The target is a type-4 uracil-DNA glycosylase from Betaproteobacteria.

Target sequence: MSRRAQFLEVLGIPTEWLPREPRAGQAQPDAAAQPAAVPAAEPPAAVMTAPAAAAAAVDYPEALPDAAVAQPAADEQVAPEPVPAGPGAADVQGEREAAIATMDWPALDAAVAGCTACGLCRTRTNTVFGVGARQAEWMLVGEAPGENEDLQGEPFVGQAGKLLDNMLGALGLARGRNVFIANVLKCRPPGNRNPEPEEVAQCEPFLRRQIALVRPRVIVVLGRFAAQSLLRTTTPIGKLRGTVHVYEGIPVVVTYHPAYLLRTLTDKARAWEDLCLAREVHDRAGAGA

Starting minibinder sequence: PSEEEMREKLAEVLVFPEELSIEELMDFFDEVMREFGISDEELIEILKNFLEWLEETERRYRR

Modelled complex:
């Protein structure tokens, strides 16, 4: 048996399922594509998810776990907090947040699409509301739109989005099938910079309302920024992973952002562990609820 | 090479895999063997352990 066949056998890939001709030479073997002779034992889902073209460029913000650990929030750097301008500013913010907290899906869609509450409205092409099933047991929360997302108005449509689709496939999930996907920010920061505190403060009410409307069994948070924002912590992502957290009574599992995984492929093994934890949390909530 | 180092290296390609031809996969295996100085037989055993780890991790959380 050739070495190629030995490796494929270990991976559970029968050589009879390879109708694409190996480039064993320019000889013209009459090797017609053959039907699968025997269904092999199903490999682990993480191995058999659909392959995708490799992509080096990352359009999504480059919030790295190690960089995030090295950059705790500098609470007093450069007047980053807008101090309330005076009497009435808190009333306006409170009225907006209260209004958002009661919106149904159509009202929330419209409010996000037309939002001008922070400066990102001046540089975005489209708002990115979220996608997926609005009655979903799974909710995935990312950081902010990248360039492709901004242009298309949908989350995770770039190369990080392709990896996310493969991660969902490993769980037996797909977009729009028992999954809702959204970011903390609905508008792209220019140049894919990290979000500013004011941008988060103005945009967070939308995410909170989306979570309340979806009522998921589990939230999977993707990357340091989304995790620290949702859980209101400065704890590094490495210490947030492996533990089940809680957001308004909903279990939360933290993993790496797909854009980070594209740059640090060795952490895919750790992401697999995180997704297995999230599946257990999801299944336990369904069985015991 | 430690089992953890091998796991991390194999996961680069084998966990949430992107589209790869069989030739690209074999090239990756050749790279792994060269980088870690291991034989075909050793890599086959490492792959079996890796696949078992994937399944064991999944089973760890099952009911």
């Amino acid at each position: 048996m050739s070495r190629r066949a030995q490796f494929l056998e270990v991976l559970g890939i029968p050589t009879e399922w390879l109708p694409r001709e190996p480039r064993a030479g320019q000889a013209q073997p009459d090797a017609a594509a053959q039907p699968a002779a025997v269904p092999a034992a199903e490999p682990p889902a993480a191995v058999m998810t659909a392959p995708a073209a490799a992509a080096a460029a990352v359009d999504y913000p480059e919030a790295l776990p190690d960089a995030a650990v090295a950059q705790p929030a500098a609470d007093e750097q450069v007047a980053p907090e807008p101090v309330p301008a005076g009497p009435g500013a808190a009333d306006v913010q409170g009225e907006r947040e209260a209004a958002i907290a009661t919106m149904d899906w159509p009202a929330l869609d419209a409010a996000v699409a037309g939002c001008t509450a922070c400066g990102l409205c001046r540089t975005r092409t489209n708002t990115v509301f979220g996608v997926g099933a609005r009655q979903a047991e799974w909710m995935l929360v990312g950081e902010a739109p990248g360039e492709n997302e901004d242009l298309q108005g949908e989350p995770f449509v770039g190369q990080a989005g392709k990896l996310l689709d493969n991660m969902l496939g490993a769980l037996g999930l797909a977009r729009g099938r028992n999954v809702f996907i959204a970011n903390v920010l609905k508008c792209r920061p220019p140049g894919n910079r990290n979000p500013e505190p004011e941008e988060v403060a103005q945009c967070e009410p939308f995410l909170r309302r989306q979570i309340a409307l979806v009522r998921p069994r589990v939230i999977v948070v993707l990357g340091r920024f989304a995790a620290q924002s949702l859980l209101r912590t400065t704890t590094p992502i490495g210490k947030l992973r492996g533990t089940v957290h809680v957001y308004e009574g909903i279990p939360v599992v933290v993993t790496y952002h797909p854009a980070y995984l594209l740059r640090t492929l060795t952490d895919k093994a750790r992401a697999w562990e995180d997704l297995c934890l999230a599946r257990e949390v999801h299944d336990r909530a369904g069985a015991g609820a | 090479p430690s089992e953890e180092e091998m796991r991390e290296k194999l996961a680069e390609v084998l966990v949430f895999p992107e589209e790869l031809s069989i030739e690209e996969l074999m090239d990756f295996f050749d790279e792994v063997m060269r980088e870690f100085g291991i034989s075909d037989e050793e890599l086959i055993e490492i792959l079996k352990n890796f696949l078992e780890w994937l399944e064991e991790t999944e089973r760890r959380y099952r009911r």

All structures and binding effects described here, however believable, are computed rather than measured.

## Position 29

Problem: What does p.Phe29Leu do in the binder's second helix?

Solution: The mutant ranks about level with its parent, the starting design, and is set aside. Binder Phe29 rests against target Phe7 and Leu11, while the smaller leucine, in a shifted pose, reaches only Phe7. The aromatic ring appears dispensable.

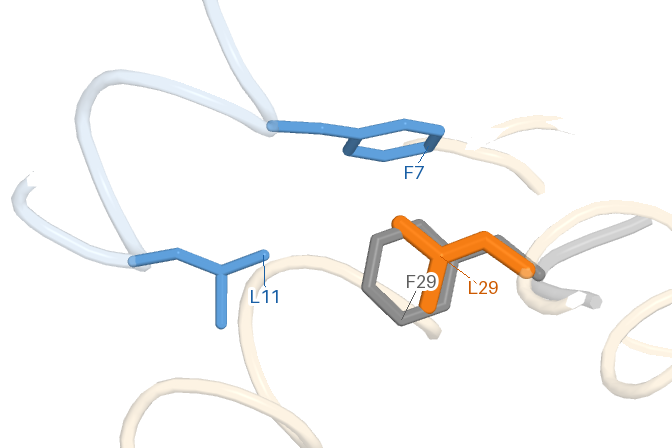
The p.Phe29Leu site, with the old side chain in gray, the new one in orange, and target Phe7 and Leu11 in blue. The close-ups each come from a single predicted structure, whose polar contacts are dashed; some don't hold up in repeat predictions, and the text doesn't count them.

## Position 7

Problem: How does p.Arg7Ile fare in the first helix?

Solution: It ranks lower than the parent. Binder Arg7 only grazes target Ala269, yet with isoleucine there the binder cannot be placed reliably. So faint a contact does not explain the loss.

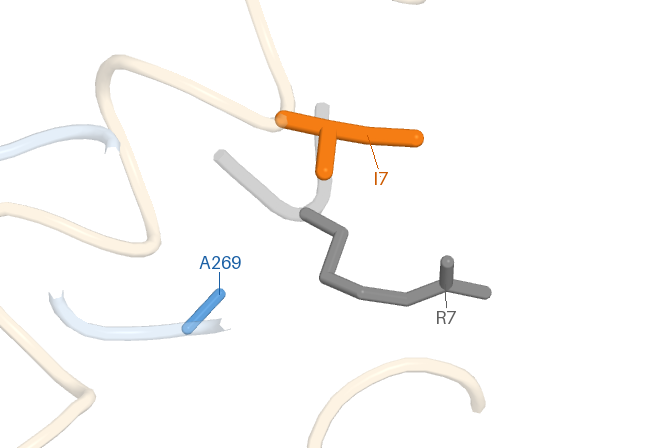
The p.Arg7Ile site beside target Ala269.

## Positions 29, 48 and 54

Problem: What follows from p.Phe29Leu/p.Lys48Arg/p.Leu54Lys, across the second and third helices?

Solution: This mutant outperforms the parent in silico and replaces it. Binder Leu29 keeps target Phe7 but not Leu11, and Arg48 meets target Val10 as lysine did. Binder Lys54 retains the packing and backbone hydrogen bond with target Trp272, giving up leucine's contacts with target Pro44 and Val47. Since p.Phe29Leu alone is neutral, the gain probably involves the other mutations, but neither is isolated.

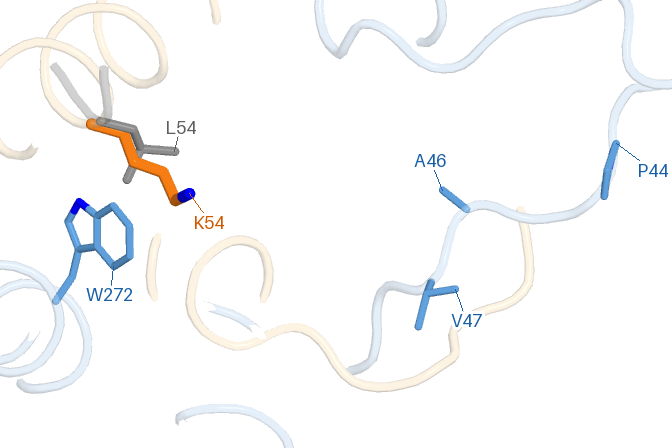
The p.Leu54Lys site with target Pro44, Val47 and Trp272.

## Positions 20, 48 and 54

Problem: Where does p.Leu20Tyr/p.Arg48Ile/p.Lys54Met rank, changing the first loop and third helix?

Solution: It ranks lower, so the parent stays. Binder Leu20 skims target Ala45 and Val47, whereas Tyr20 hydrogen-bonds to target Lys268. Binder Ile48 scarcely reaches target Val10, and Met54 lies against target Trp272 without the earlier hydrogen bond. The pose moves, and binder Val15 loses its hold on target Lys268. Together these losses may outweigh the new bond.

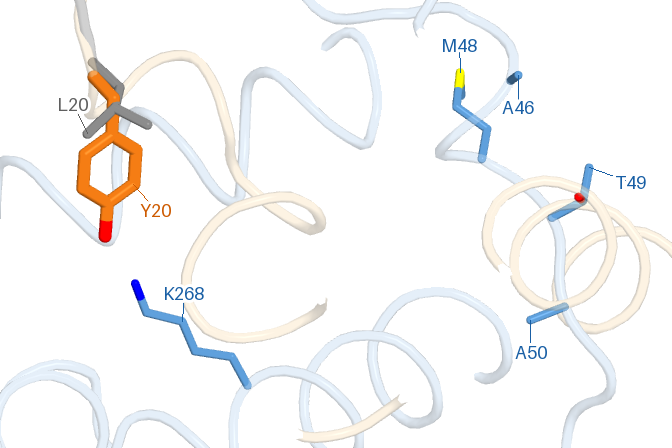
The p.Leu20Tyr site with target Ala46, Met48 and Lys268.

## Positions 18 and 22

Problem: What comes of p.Glu18Lys/p.Ile22Phe, in the first loop and second helix?

Solution: The ranking hardly changes, and the parent is kept. Binder Lys18 loses glutamate's hydrogen bond to target Asn166. Binder Phe22 spreads beyond isoleucine's partner, target Leu8, onto Arg4 and Phe7, but in the shifted pose binder Met26 leaves target Arg4 and Leu8. Gains and losses plausibly cancel.

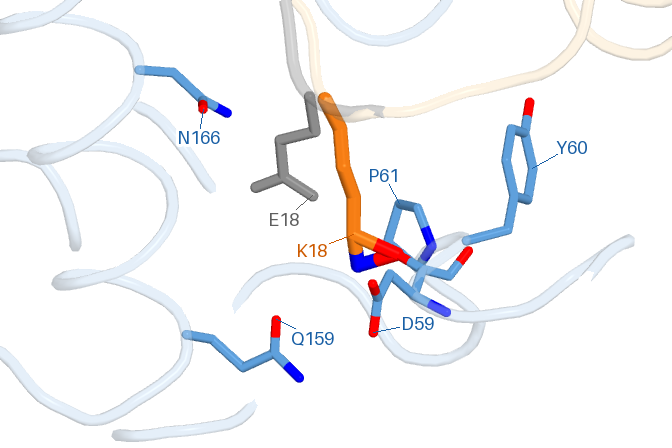
The p.Glu18Lys site with target Tyr60 and Asn166.

## Position 7 again

Problem: What happens when p.Arg7Trp puts an aromatic side chain in the first helix?

Solution: The mutant ranks far lower, with no dependable binding pose. The parent's Arg7 still only brushes target Ala269, so the contacts again leave the result unexplained.

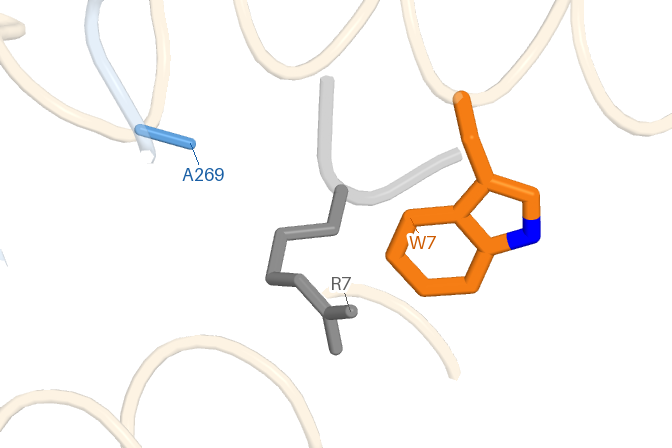
The p.Arg7Trp site beside target Ala269.

## Position 61

Problem: How does p.Tyr61Glu fare near the binder's C-terminus?

Solution: It badly underperforms in silico and yields no trustworthy pose. Binder Tyr61 lies across target Cys276, Leu277 and Glu280. Glutamate removes the broad ring and would bring negative charge toward target Glu280, and either change could account for the drop.

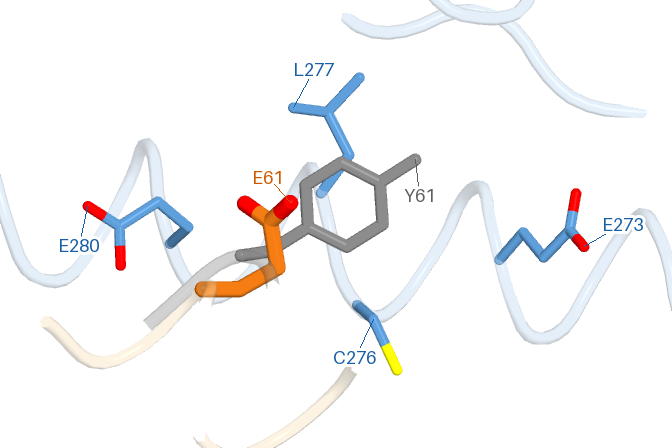
The p.Tyr61Glu site with target Cys276, Leu277 and Glu280.

## Positions 12 and 30

Problem: What does p.Glu12Phe/p.Asp30Trp do in the first two helices?

Solution: The pair ranks far lower than the parent, and its placement is uncertain. In the parent, binder Glu12 contacts target Leu265 and Thr266 and makes a backbone hydrogen bond to Lys268, while binder Asp30 forms a salt bridge with target Arg3. Tryptophan cannot keep that bridge, and either ring might crowd its site, but their effects cannot be separated.

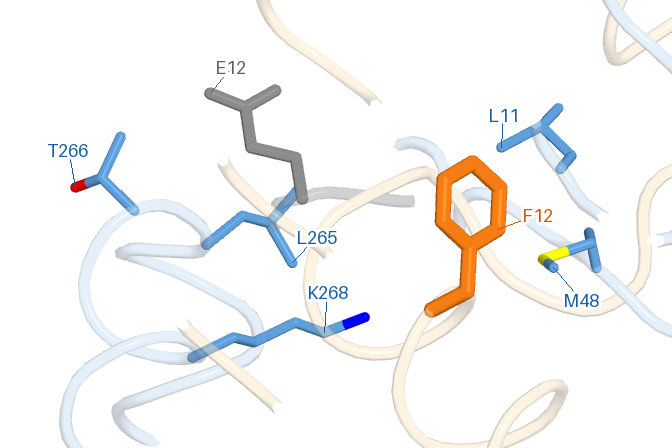
The p.Glu12Phe site with target Leu265, Thr266 and Lys268.

## Position 46

Problem: What follows from p.Ile46Ala in the third helix?

Solution: The mutant ranks higher and becomes the parent. Neither side chain touches the target consistently. The pose shifts, and binder Val15 loses its backbone hydrogen bond to target Lys268. The contacts do not explain the gain, though alanine may favor the helix or let the binder's helices settle differently.

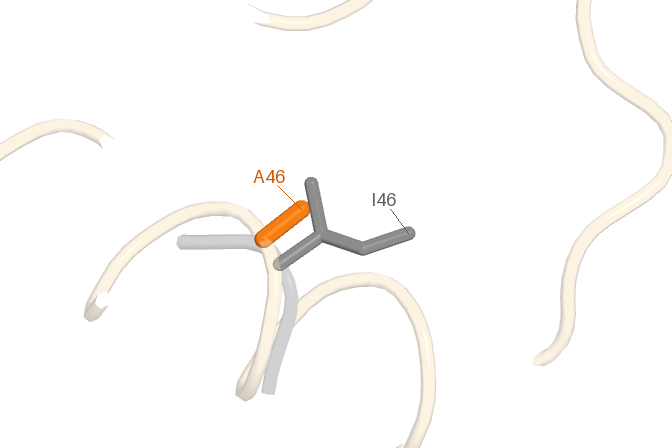
The p.Ile46Ala site, with no target residue near enough to draw.

## Positions 16, 22 and 44

Problem: Where does p.Phe16Leu/p.Ile22Ser/p.Ile44Leu rank, spanning the first loop and the two helices after it?

Solution: It ranks far lower, without a reliable pose. Binder Phe16 occupies a largely hydrophobic pocket that includes target Met167, Ala170, Ala271, Trp272 and Leu275. Binder Ile22 meets target Leu8 and Leu18, and binder Ile44 meets target Gln6 and Phe7. Leucine may underfill the pocket, and serine offers little nonpolar surface, but no single mutation can be blamed.

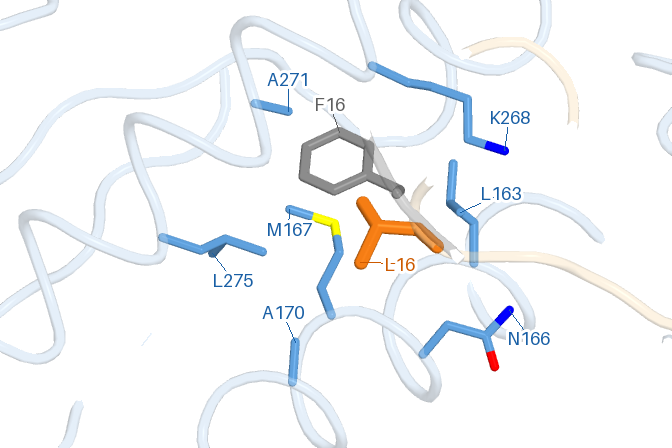
The p.Phe16Leu site with target Met167, Ala170, Ala271 and Leu275.

## Position 43

Problem: What does p.Leu43Glu do in the third helix?

Solution: In silico it underperforms by a wide margin, and no convincing complex emerges. Binder Leu43 is among the nonpolar side chains surrounding target Phe7. A carboxylate there would probably have to shed water with no opposite charge to compensate.

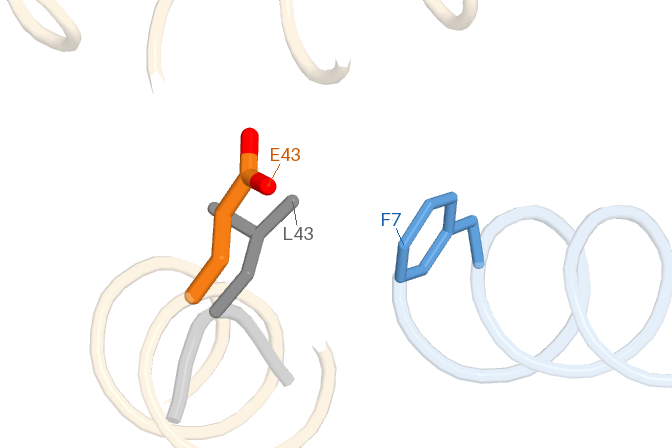
The p.Leu43Glu site beside target Phe7.

## Position 40

Problem: How does p.Asp40Glu fare, earlier in the same helix?

Solution: It roughly ties with the parent and is not carried forward. Both acids lie against target Arg3 and Phe7, and the longer glutamate adds a salt bridge to Arg3 as the pose shifts. Competition from water may leave that bridge worth little.

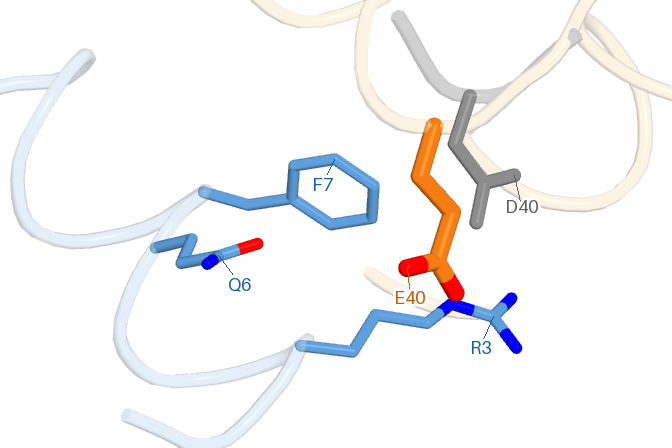
The p.Asp40Glu site with target Arg3, Gln6 and Phe7.

## Positions 4 and 7

Problem: What comes of p.Glu4Lys/p.Arg7Ile in the first helix?

Solution: The mutant ranks higher, and both mutations pass into the new parent. Binder Glu4's salt bridge with target Arg270 gives way to a lysine near that same positive charge. Neither Arg7 nor Ile7 of the binder holds a lasting target contact, and the pose shifts. These contacts offer no reason for the gain. Since p.Arg7Ile alone ranks lower in the starting design, its effect may depend on Lys4 or on the mutations adopted in between.

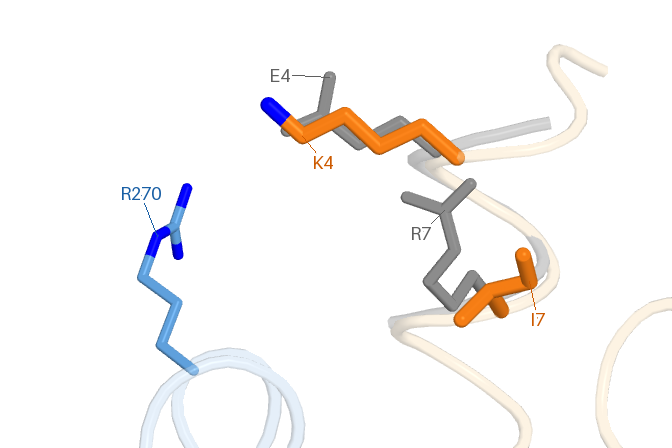
The p.Glu4Lys/p.Arg7Ile sites with target Arg270.

## Positions 8, 20 and 61

Problem: What follows from p.Glu8Leu/p.Leu20Ile/p.Tyr61Met, in the first helix, first loop and tail?

Solution: This combination ranks far lower and cannot be positioned with confidence. In the parent, binder Glu8 pairs with target Arg270, binder Leu20 touches target Ala56 and Ala57, and binder Tyr61 covers target Cys276, Leu277 and Glu280. Loss of the ring would fit the result for p.Tyr61Glu, although the other mutations may contribute.

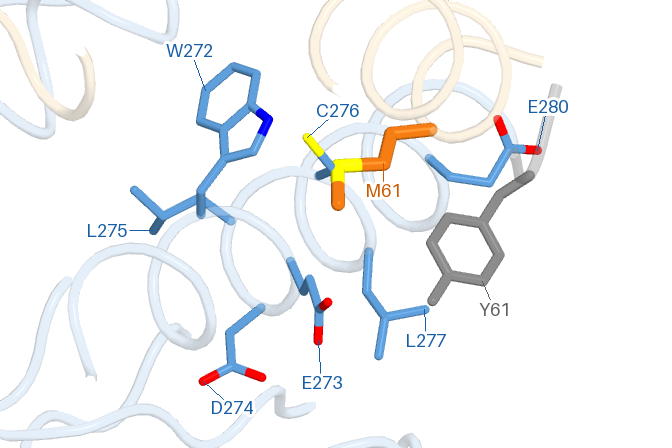
The p.Tyr61Met site with target Cys276, Leu277 and Glu280.

## Position 17

Problem: What does p.Pro17Trp do in the first loop?

Solution: It underperforms the parent in silico. Binder Pro17 sits against target Ala52 and Ala170, whereas tryptophan meets target Met48. In the altered pose, binder Val15 regains its backbone hydrogen bond to target Lys268 but leaves Trp272. Proline's rigidity may help shape the loop that presents binder Phe16.

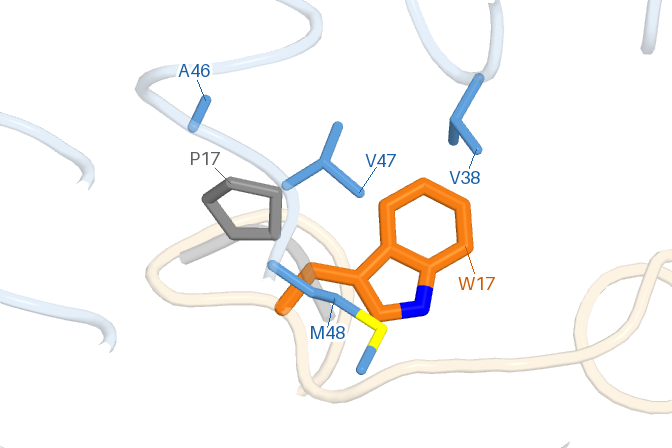
The p.Pro17Trp site with target Ala46, Val47 and Met48.

## Position 12

Problem: How does p.Glu12Ala fare in the first helix?

Solution: The mutant outperforms the parent in silico and takes its place. Binder Ala12 gives up target Thr266 but keeps the contact with Leu265 and the backbone hydrogen bond to Lys268. As the pose shifts, binder Val15 also bonds to target Lys268, while some packing is lost elsewhere. That bond returns with p.Pro17Trp too, so it is unlikely to explain the gain alone. A small, helix-favoring side chain may simply fit better here.

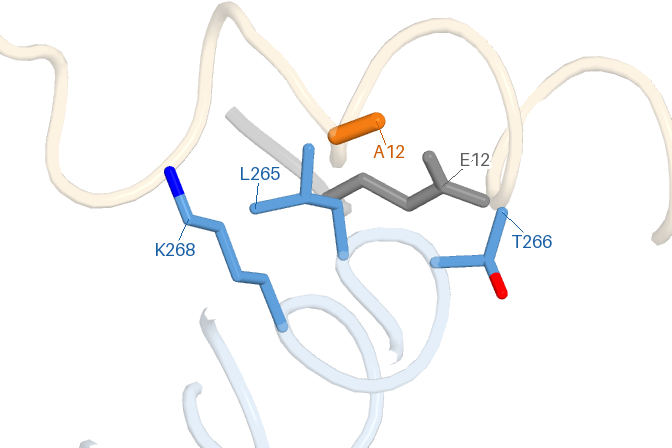
The p.Glu12Ala site with target Leu265, Thr266 and Lys268.

## What the predictions favor

The best design carries p.Glu4Lys/p.Arg7Ile/p.Glu12Ala/p.Phe29Leu/p.Ile46Ala/p.Lys48Arg/p.Leu54Lys. It ranks far higher than the start, and its interface is predicted with confidence.

Final sequence: PSEKEMIEKLAAVLVFPEELSIEELMDFLDEVMREFGISDEELIEALRNFLEWKEETERRYRR

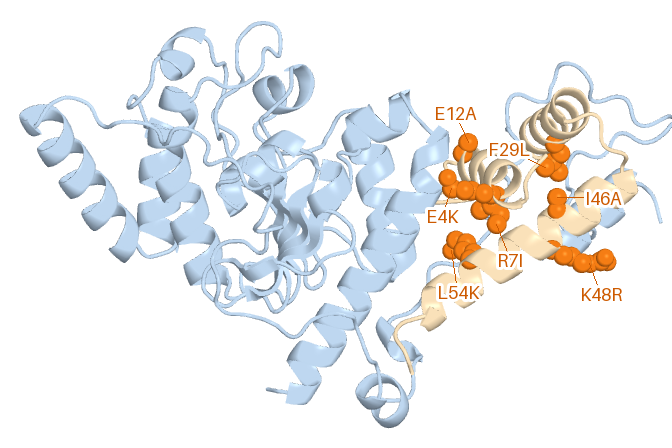
The final complex, with the target in pale blue, the binder in pale orange, and side chains that differ from the start as orange spheres.

The predictions favor nonpolar cover for Phe7, Leu8, Val10 and Leu11 on the target's N-terminal helix. Binder Ile22, Leu25, Met26, Leu29, Met33, Leu43, Ile44, Leu47 and Leu51 supply it, while the acidic Glu23 and Asp30 pair with target Arg4 and Arg3.

Around target Trp272, the modelled interface rests on an aromatic binder Phe16 in the hydrophobic pocket, with Pro17 beside it and backbone hydrogen bonds from Ala12 and Val15 to target Lys268. Binder Trp53, Lys54, Thr57 and Glu58 line up against target Trp272, with Glu58 also bridging to target Arg279, and the ring of binder Tyr61 covers target Cys276 and Leu277.

Alanine is favored at binder positions 12 and 46, the only gains traced to single mutations, while an added salt bridge need not help. The predictions argue against glutamate at binder positions 43 and 61, against tryptophan at 7 and 17 and, less certainly, against shrinking Phe16 and Ile22 or placing large rings at 12 and 30.